The binder in this design run covered a surface of exposed aromatic rings, bordered by loops rich in lysine and arginine. That surface belonged to a bacterial protein containing a cold-shock domain (CSD), a fold known for binding single-stranded nucleic acids.

Target sequence: MLTGTVHQFNKQKGYGFITPDDHGRDLFVHFSAIVTPGFKTLDEGQRVRFVEIEGKRGMQAVEVEPLNREPND

The starting design, an 86-residue minibinder: SSKELEERMLRIVREGKNESFATLLEKLKKFVKENGSKIKAEIREILEGSVKDAEEAHEKGDFNEYFDHEDFRAQAAQLAEAIGKQ

Structure prediction before any mutation:
Amino acid sequence: MLTGTVHQFNKQKGYGFITPDDHGRDLFVHFSAIVTPGFKTLDEGQRVRFVEIEGKRGMQAVEVEPLNREPND
Amino acid sequence: SSKELEERMLRIVREGKNESFATLLEKLKKFVKENGSKIKAEIREILEGSVKDAEEAHEKGDFNEYFDHEDFRAQAAQLAEAIGKQ
Repeated sequence: MLTGTVHQFNKQKGYGFITPDDHGRDLFVHFSAIVTPGFKTLDEGQRVRFVEIEGKRGMQAVEVEPLNREPND
Repeated sequence: SSKELEERMLRIVREGKNESFATLLEKLKKFVKENGSKIKAEIREILEGSVKDAEEAHEKGDFNEYFDHEDFRAQAAQLAEAIGKQ
């Protein structure tokens, strides 16, 4: 389980990139890999935790979860 | 009803798997035009942008390794689900 910061996320296309804290190489993230309930999206600068894997689109982030998101209030 | 809107949009996406991409885009543009006032503004803005981006990519042959026709259909389905839960 790694942590990082959302570098960019295109809400219209549903993908973006995460910069891991432990290295500078950005990881691709598809909206389907985001585990939050509801509409799966991210904001630039958002802090996240994730698992890094090698997939068909190169190195990717999966099981992506916001670090600062509170559970349902 | 928001669930009816979701079902109608999902039907368009499902039918689009067996139709030309241009036909899918035309149906989605019509759906947004006819039902936009019933869609929460945040969702509507993303949907309108998504359709516009896909139309431009289709016209220019500009889909890429990060965003292809299947990715657009998946995003449209997620937007339909968001409409049903608004």

All structures here were predicted, and each verdict on binding was computed from the modelled interface rather than measured.

The binder met the target with its third and fourth helices and the loop between them. That loop lay against the target's Y15, F17 and F28, helix 4 ran past the target's H30 and F31, and both helices touched its F39. Each candidate carried one or two substitutions and was compared with the working design, the best one up to that point.

## Candidate 1: A74M

A74M, in the binder's helix 4, made predicted affinity much lower. The alanine had rested against the target's F31, and with methionine there was no reliable model of the complex. The longer side chain may have been hard to accommodate in this particular sequence. The starting design was kept.

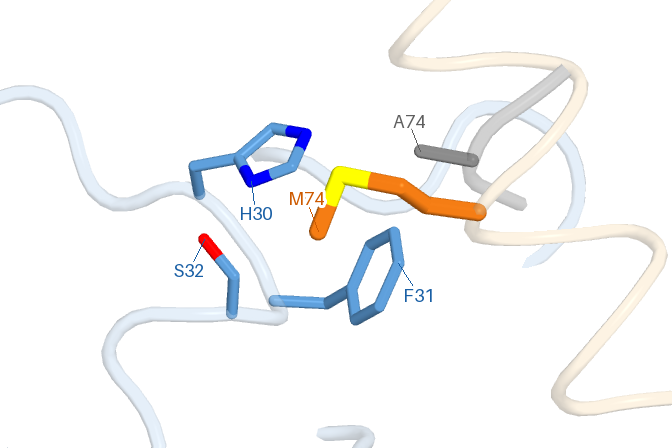
A74M beside the target's H30, F31 and S32, with the old side chain in gray, the new one in orange and target residues in blue. In every panel, a dashed line is a polar contact in that particular model; the text goes by what most predictions agree on, which may be fewer bonds.

## Candidate 2: I46Q

Predicted affinity fell sharply with I46Q in helix 3. Isoleucine had packed against the target's F39, as had the binder's L79 and A82, and the variant could not be placed with confidence. A polar amide was probably a poor substitute in this greasy cluster.

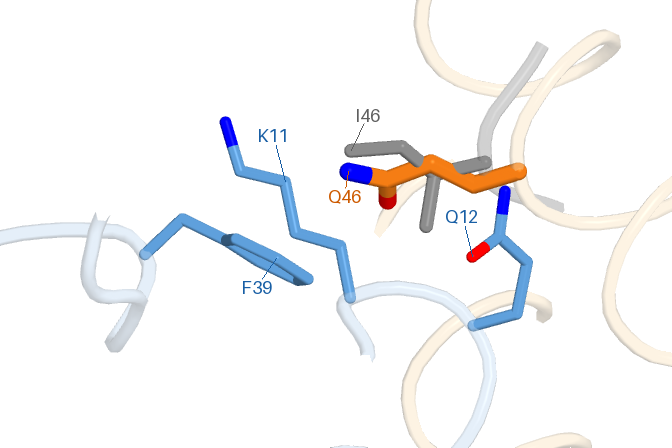
I46Q with the target's K11, Q12 and F39.

## Candidate 3: Q78I

Q78I, in helix 4, also gave far lower predicted affinity. Glutamine had lain against the target's F31, F39 and K40 while hydrogen bonding to the K40 backbone. Isoleucine's side chain cannot make that bond and branches close to the helix, either of which might explain why no convincing pose emerged.

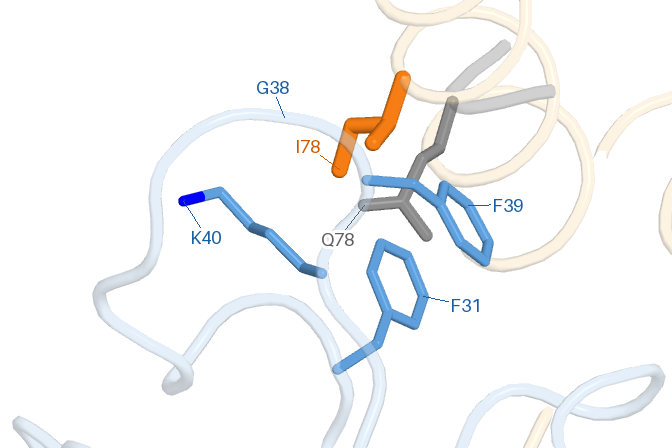
Q78I among the target's F31, G38, F39 and K40.

## Candidate 4: D53L and D71Q

Together, D53L in helix 3 and D71Q in helix 4 lowered predicted affinity. Leucine kept the aspartate's contact with the target's K13 and also reached Q12. The new glutamine still hydrogen bonded to the target's H30, now packed against it too, and bonded to the K13 backbone. However, the salt bridge from D71 to the target's R57 disappeared, and the binder's F67 lost touch with the target's Y15. Those losses may have outweighed the gains, though the effects of the two substitutions could not be separated.

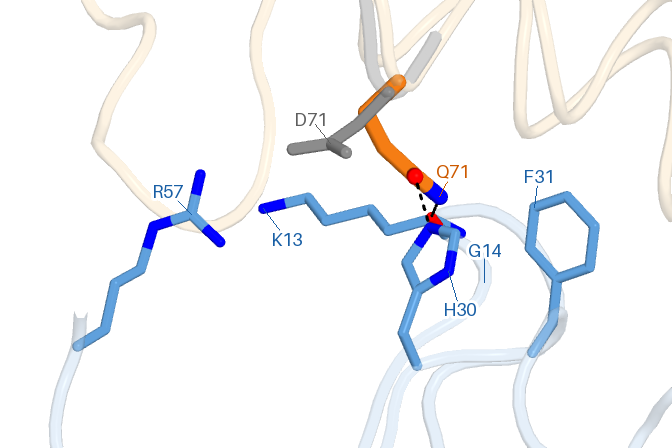
D71Q with the target's K13, G14, H30, F31 and R57.

## Candidate 5: F67E and D71Y

Pairing F67E in the loop with D71Y left predicted affinity much lower and the binding mode unresolved. F67 had leaned on the target's K13 and Y15, while D71 had engaged H30 and R57. The pair removed a ring from one site and a negative charge from the other, and either loss could have been responsible.

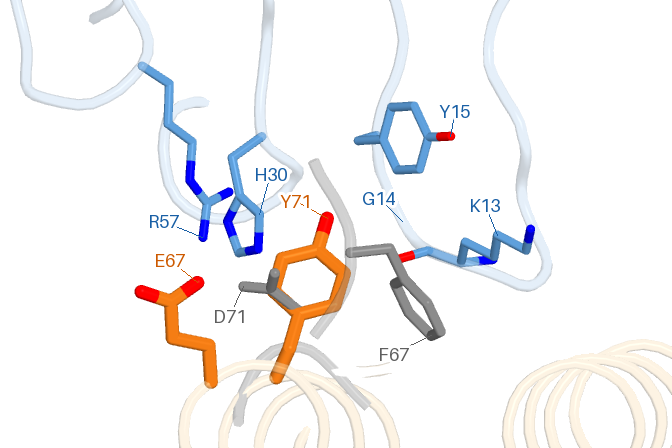
F67E and D71Y laid onto the working design's pose, near the target's K13, Y15, H30 and R57.

## Candidate 6: I46V and A74Y

A large drop in predicted affinity followed I46V with A74Y. The original residues had touched the target's F39 and F31, respectively, and the variant yielded no trustworthy complex. Valine may have been too short to pack well, tyrosine too bulky for an alanine's space, or both.

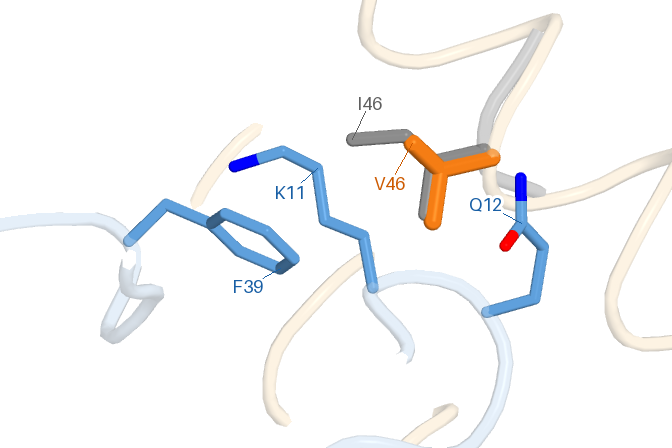
I46V overlaid on the working design's pose, with the target's K11, Q12 and F39.

## Candidate 7: E65I

With E65I in the loop, predicted affinity was essentially unchanged. Glutamate had hydrogen bonded to the target's R57 through its own backbone, and isoleucine did the same. A main-chain bond needs no particular side chain, which probably explains the tolerance. With nothing gained, the substitution was not carried forward.

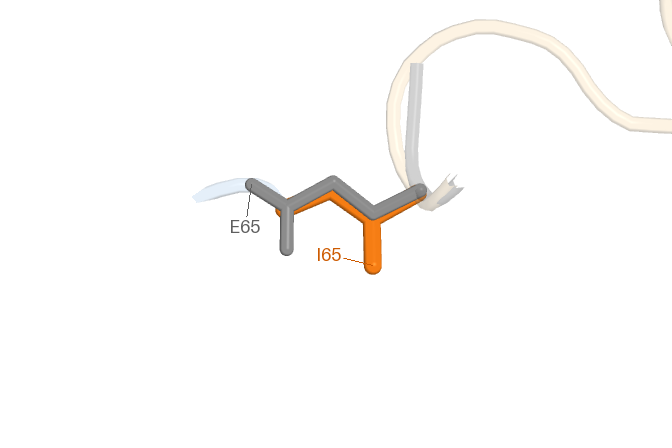
E65I, with no target residue near enough to be drawn.

## Candidate 8: S50K

S50K in helix 3 sent predicted affinity far lower. Serine had sat against the target's Q12 and hydrogen bonded to its backbone, whereas the lysine variant had no dependable pose. Lysine was probably too long for such a close approach, and it would also have brought positive charge near the target's K11 and K13.

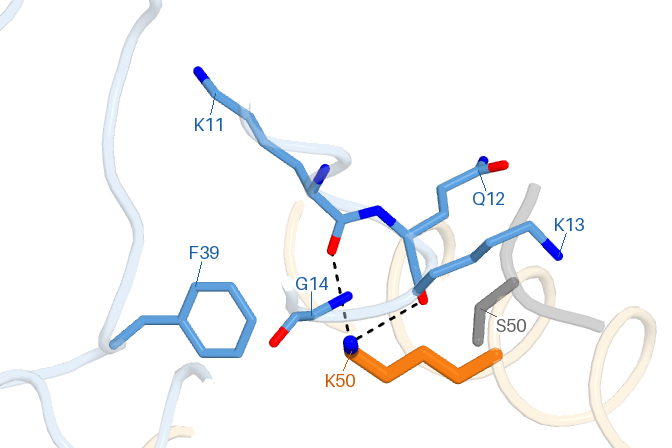
S50K beside the target's K11, Q12, K13, G14 and F39.

## Candidate 9: Q78L

Predicted affinity was much lower for Q78L, and the binder's placement became uncertain. Leucine suits a helix better than isoleucine does, so poor helix formation seemed an unlikely shared cause. Neither side chain, though, could replace glutamine's hydrogen bond to the backbone of the target's K40.

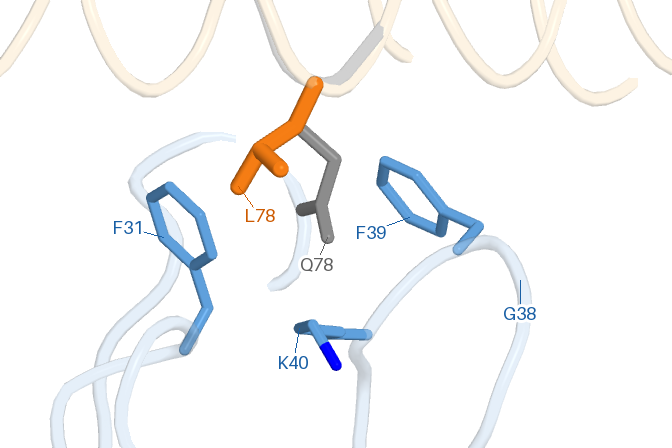
Q78L laid onto the working design's pose, among the target's F31, G38, F39 and K40.

## Candidate 10: Q78E

Q78E likewise cut predicted affinity steeply, leaving no credible pose. Glutamate has nearly the shape of glutamine, but it is charged and lacks the amide's hydrogen bond donor. The result suggested that the site by the target's F31, F39 and K40 backbone favored a neutral amide. The starting design remained the working design.

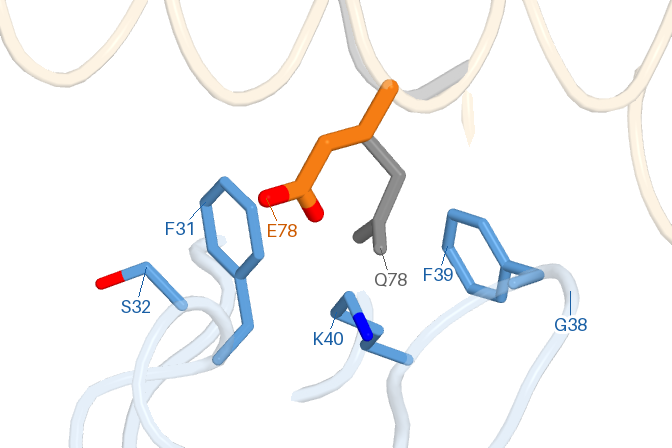
Q78E superimposed on the working design's pose, near the target's F31, S32, F39 and K40.

## Candidate 11: E65R and A74M

E65R combined with A74M raised predicted affinity. Arginine kept the main-chain hydrogen bond to the target's R57 and added a bond to that residue's backbone, while the backbone of the binder's Y66 also began bonding to R57. Methionine retained alanine's contact with the target's F31 and extended to H30.

A74M alone had been strongly unfavorable, so its effect depended on context. Perhaps a better anchored loop let the methionine settle against the target's rings, but E65R was never tested alone on the starting design. Both substitutions were carried into the new working design.

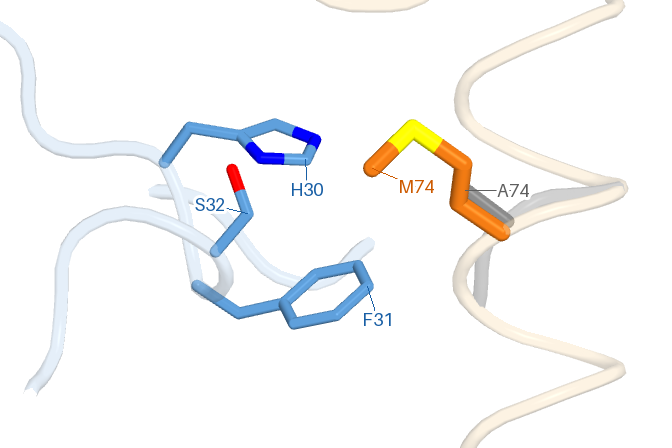
A74M with the target's H30, F31 and S32.

## Candidate 12: Y66V

The loop substitution Y66V gave much lower predicted affinity than the new working design. Tyrosine had packed against the target's Y15, F17 and F28, with its backbone bonded to R57. Valine is hydrophobic but was probably too small to span that aromatic patch, and the prediction settled on no clear arrangement.

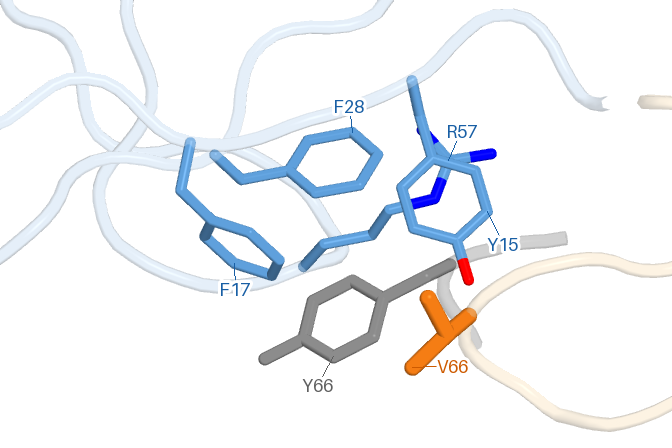
Y66V facing the target's Y15, F17, F28 and R57.

## Candidate 13: Q78Y and A82L

Q78Y and A82L, both in helix 4, brought predicted affinity down heavily. Each original residue had touched the target's F39, and Q78 had also bonded to the K40 backbone. No reliable complex was found. Crowding around F39 was plausible, but earlier candidates suggested that losing Q78 could be enough, so little was learned about A82L itself.

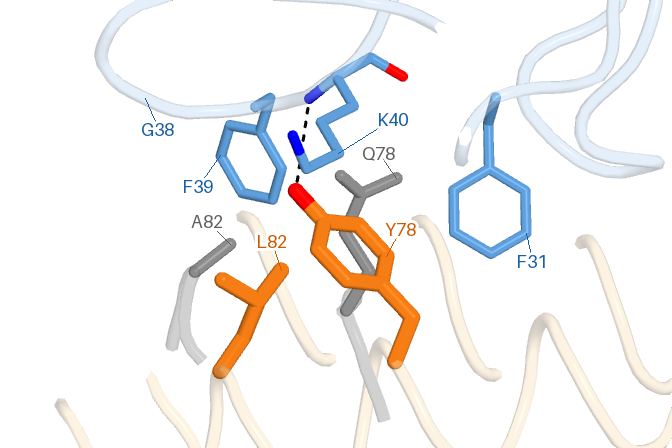
Q78Y and A82L near the target's F31, G38, F39 and K40.

## Candidate 14: Y66R and D71S

With Y66R and D71S, predicted affinity was far lower and the pose doubtful. The pair gave up the ring that had covered the target's aromatic patch and the carboxylate that had paired with its R57. It also made the binder more positive beside basic target loops, which may have added to the cost.

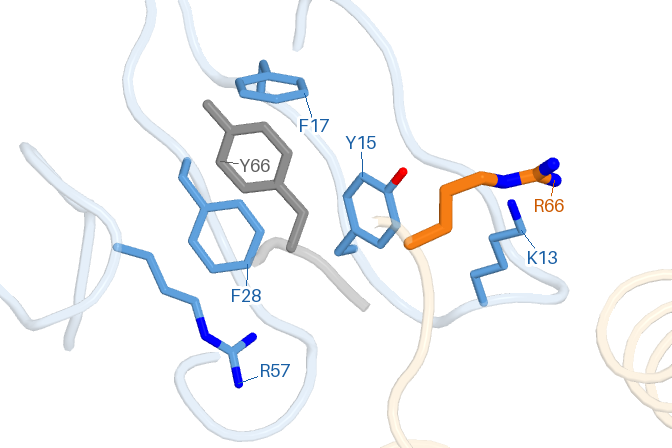
Y66R laid onto the working design's pose, with the target's K13, Y15, F17, F28 and R57.

## Candidate 15: R65D

R65D lowered predicted affinity. Where arginine had hydrogen bonded with the target's R57, aspartate only grazed it, and the bond from the binder's Y66 backbone to R57 vanished as well. An acid near an arginine can look attractive, but this position seemed to work through backbone geometry more than charge pairing. R65 stayed.

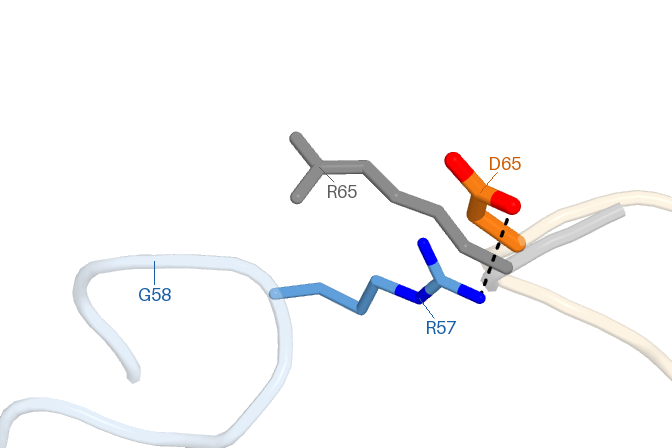
R65D beside the target's R57 and G58.

## Candidate 16: Y66A and F67V

Predicted affinity dropped a long way when Y66A was paired with F67V. Between them, the two loop rings had covered the target's K13, Y15, F17 and F28, and without them the binder had no well-defined position. The small replacements presumably left much of that surface bare, consistent with the result for Y66V.

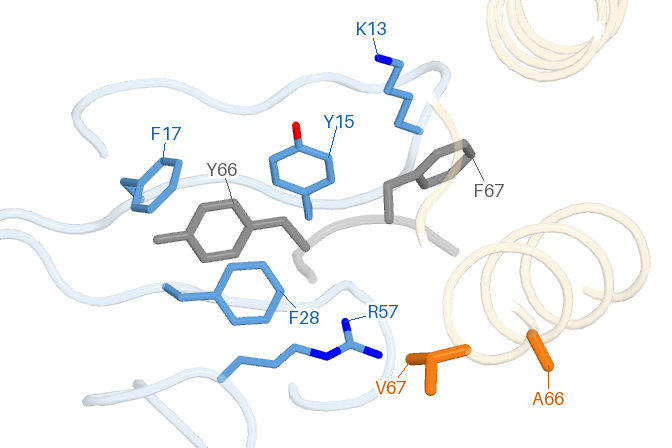
Y66A and F67V overlaid on the working design's pose, near the target's K13, Y15, F17 and F28.

## Candidate 17: D71Q

On its own, D71Q made predicted affinity much lower. Aspartate had hydrogen bonded to the target's H30 and formed a salt bridge with R57, which neutral glutamine cannot do. Every candidate that replaced D71 had lost ground, pointing to a role for its charge. Glutamine had allowed a defined pose in candidate 4 but did not in this background, a difference the contacts did not explain.

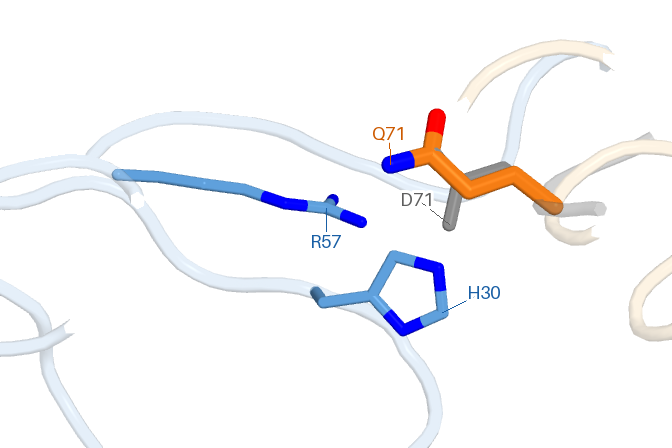
D71Q placed on the working design's pose, with the target's H30 and R57.

## Candidate 18: F67Y

F67Y gave higher predicted affinity and was kept. Tyrosine packed against the target's K13 and Y15, just as phenylalanine had, so its contacts offered no clear reason for the gain. The hydroxyl may have suited the polar surroundings while the ring preserved the packing.

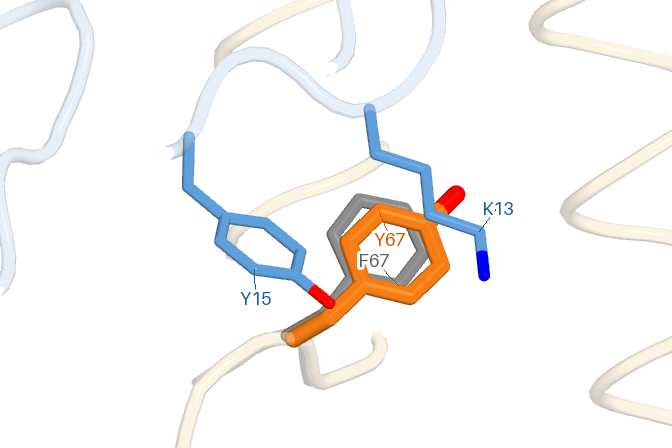
F67Y against the target's K13 and Y15.

## The resulting design

The best design overall was candidate 18, which carried E65R, F67Y and A74M. Its predicted affinity was much higher than that of the start, and its interface was modelled with confidence. In that model the binder's D68 also formed a salt bridge with the target's R57, and the binder's Q75 touched F31. R65 kept its main-chain bond to R57, but the extra loop hydrogen bonds seen in candidate 11 were absent.

Final sequence: SSKELEERMLRIVREGKNESFATLLEKLKKFVKENGSKIKAEIREILEGSVKDAEEAHEKGDFNRYYDHEDFRMQAAQLAEAIGKQ

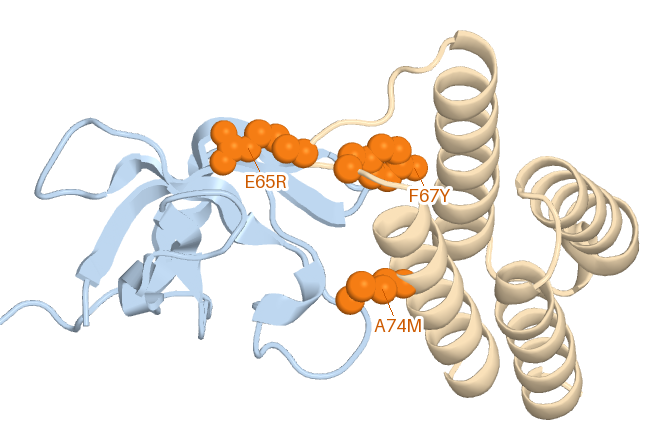
The whole final complex, with the target in pale blue, the binder in pale orange and side chains that differ from the start as orange spheres.

## What this target wants from a binder

The predictions favored aromatic rings in the binder's loop: tyrosine at 66 over the target's Y15, F17 and F28, and tyrosine ahead of phenylalanine at 67, against K13 and Y15. They also favored specific polar residues on the binder: aspartate at 71 for the target's H30 and R57, a small serine at 50 for the Q12 backbone, and glutamine at 78 for the K40 backbone and the neighboring rings. Around the target's F39, hydrophobic isoleucine was preferred at binder position 46, alongside L79 and A82, whose individual roles went untested.

Binder positions 65 and 74 were best treated as a pair, since methionine at 74 was favored with arginine at 65 and strongly disfavored with the original glutamate. The predictions argued against shrinking the loop's rings, removing the charge at 71, or replacing Q78 even with a close relative. They also disfavored glutamine at 46, lysine at 50 and aspartate at 65.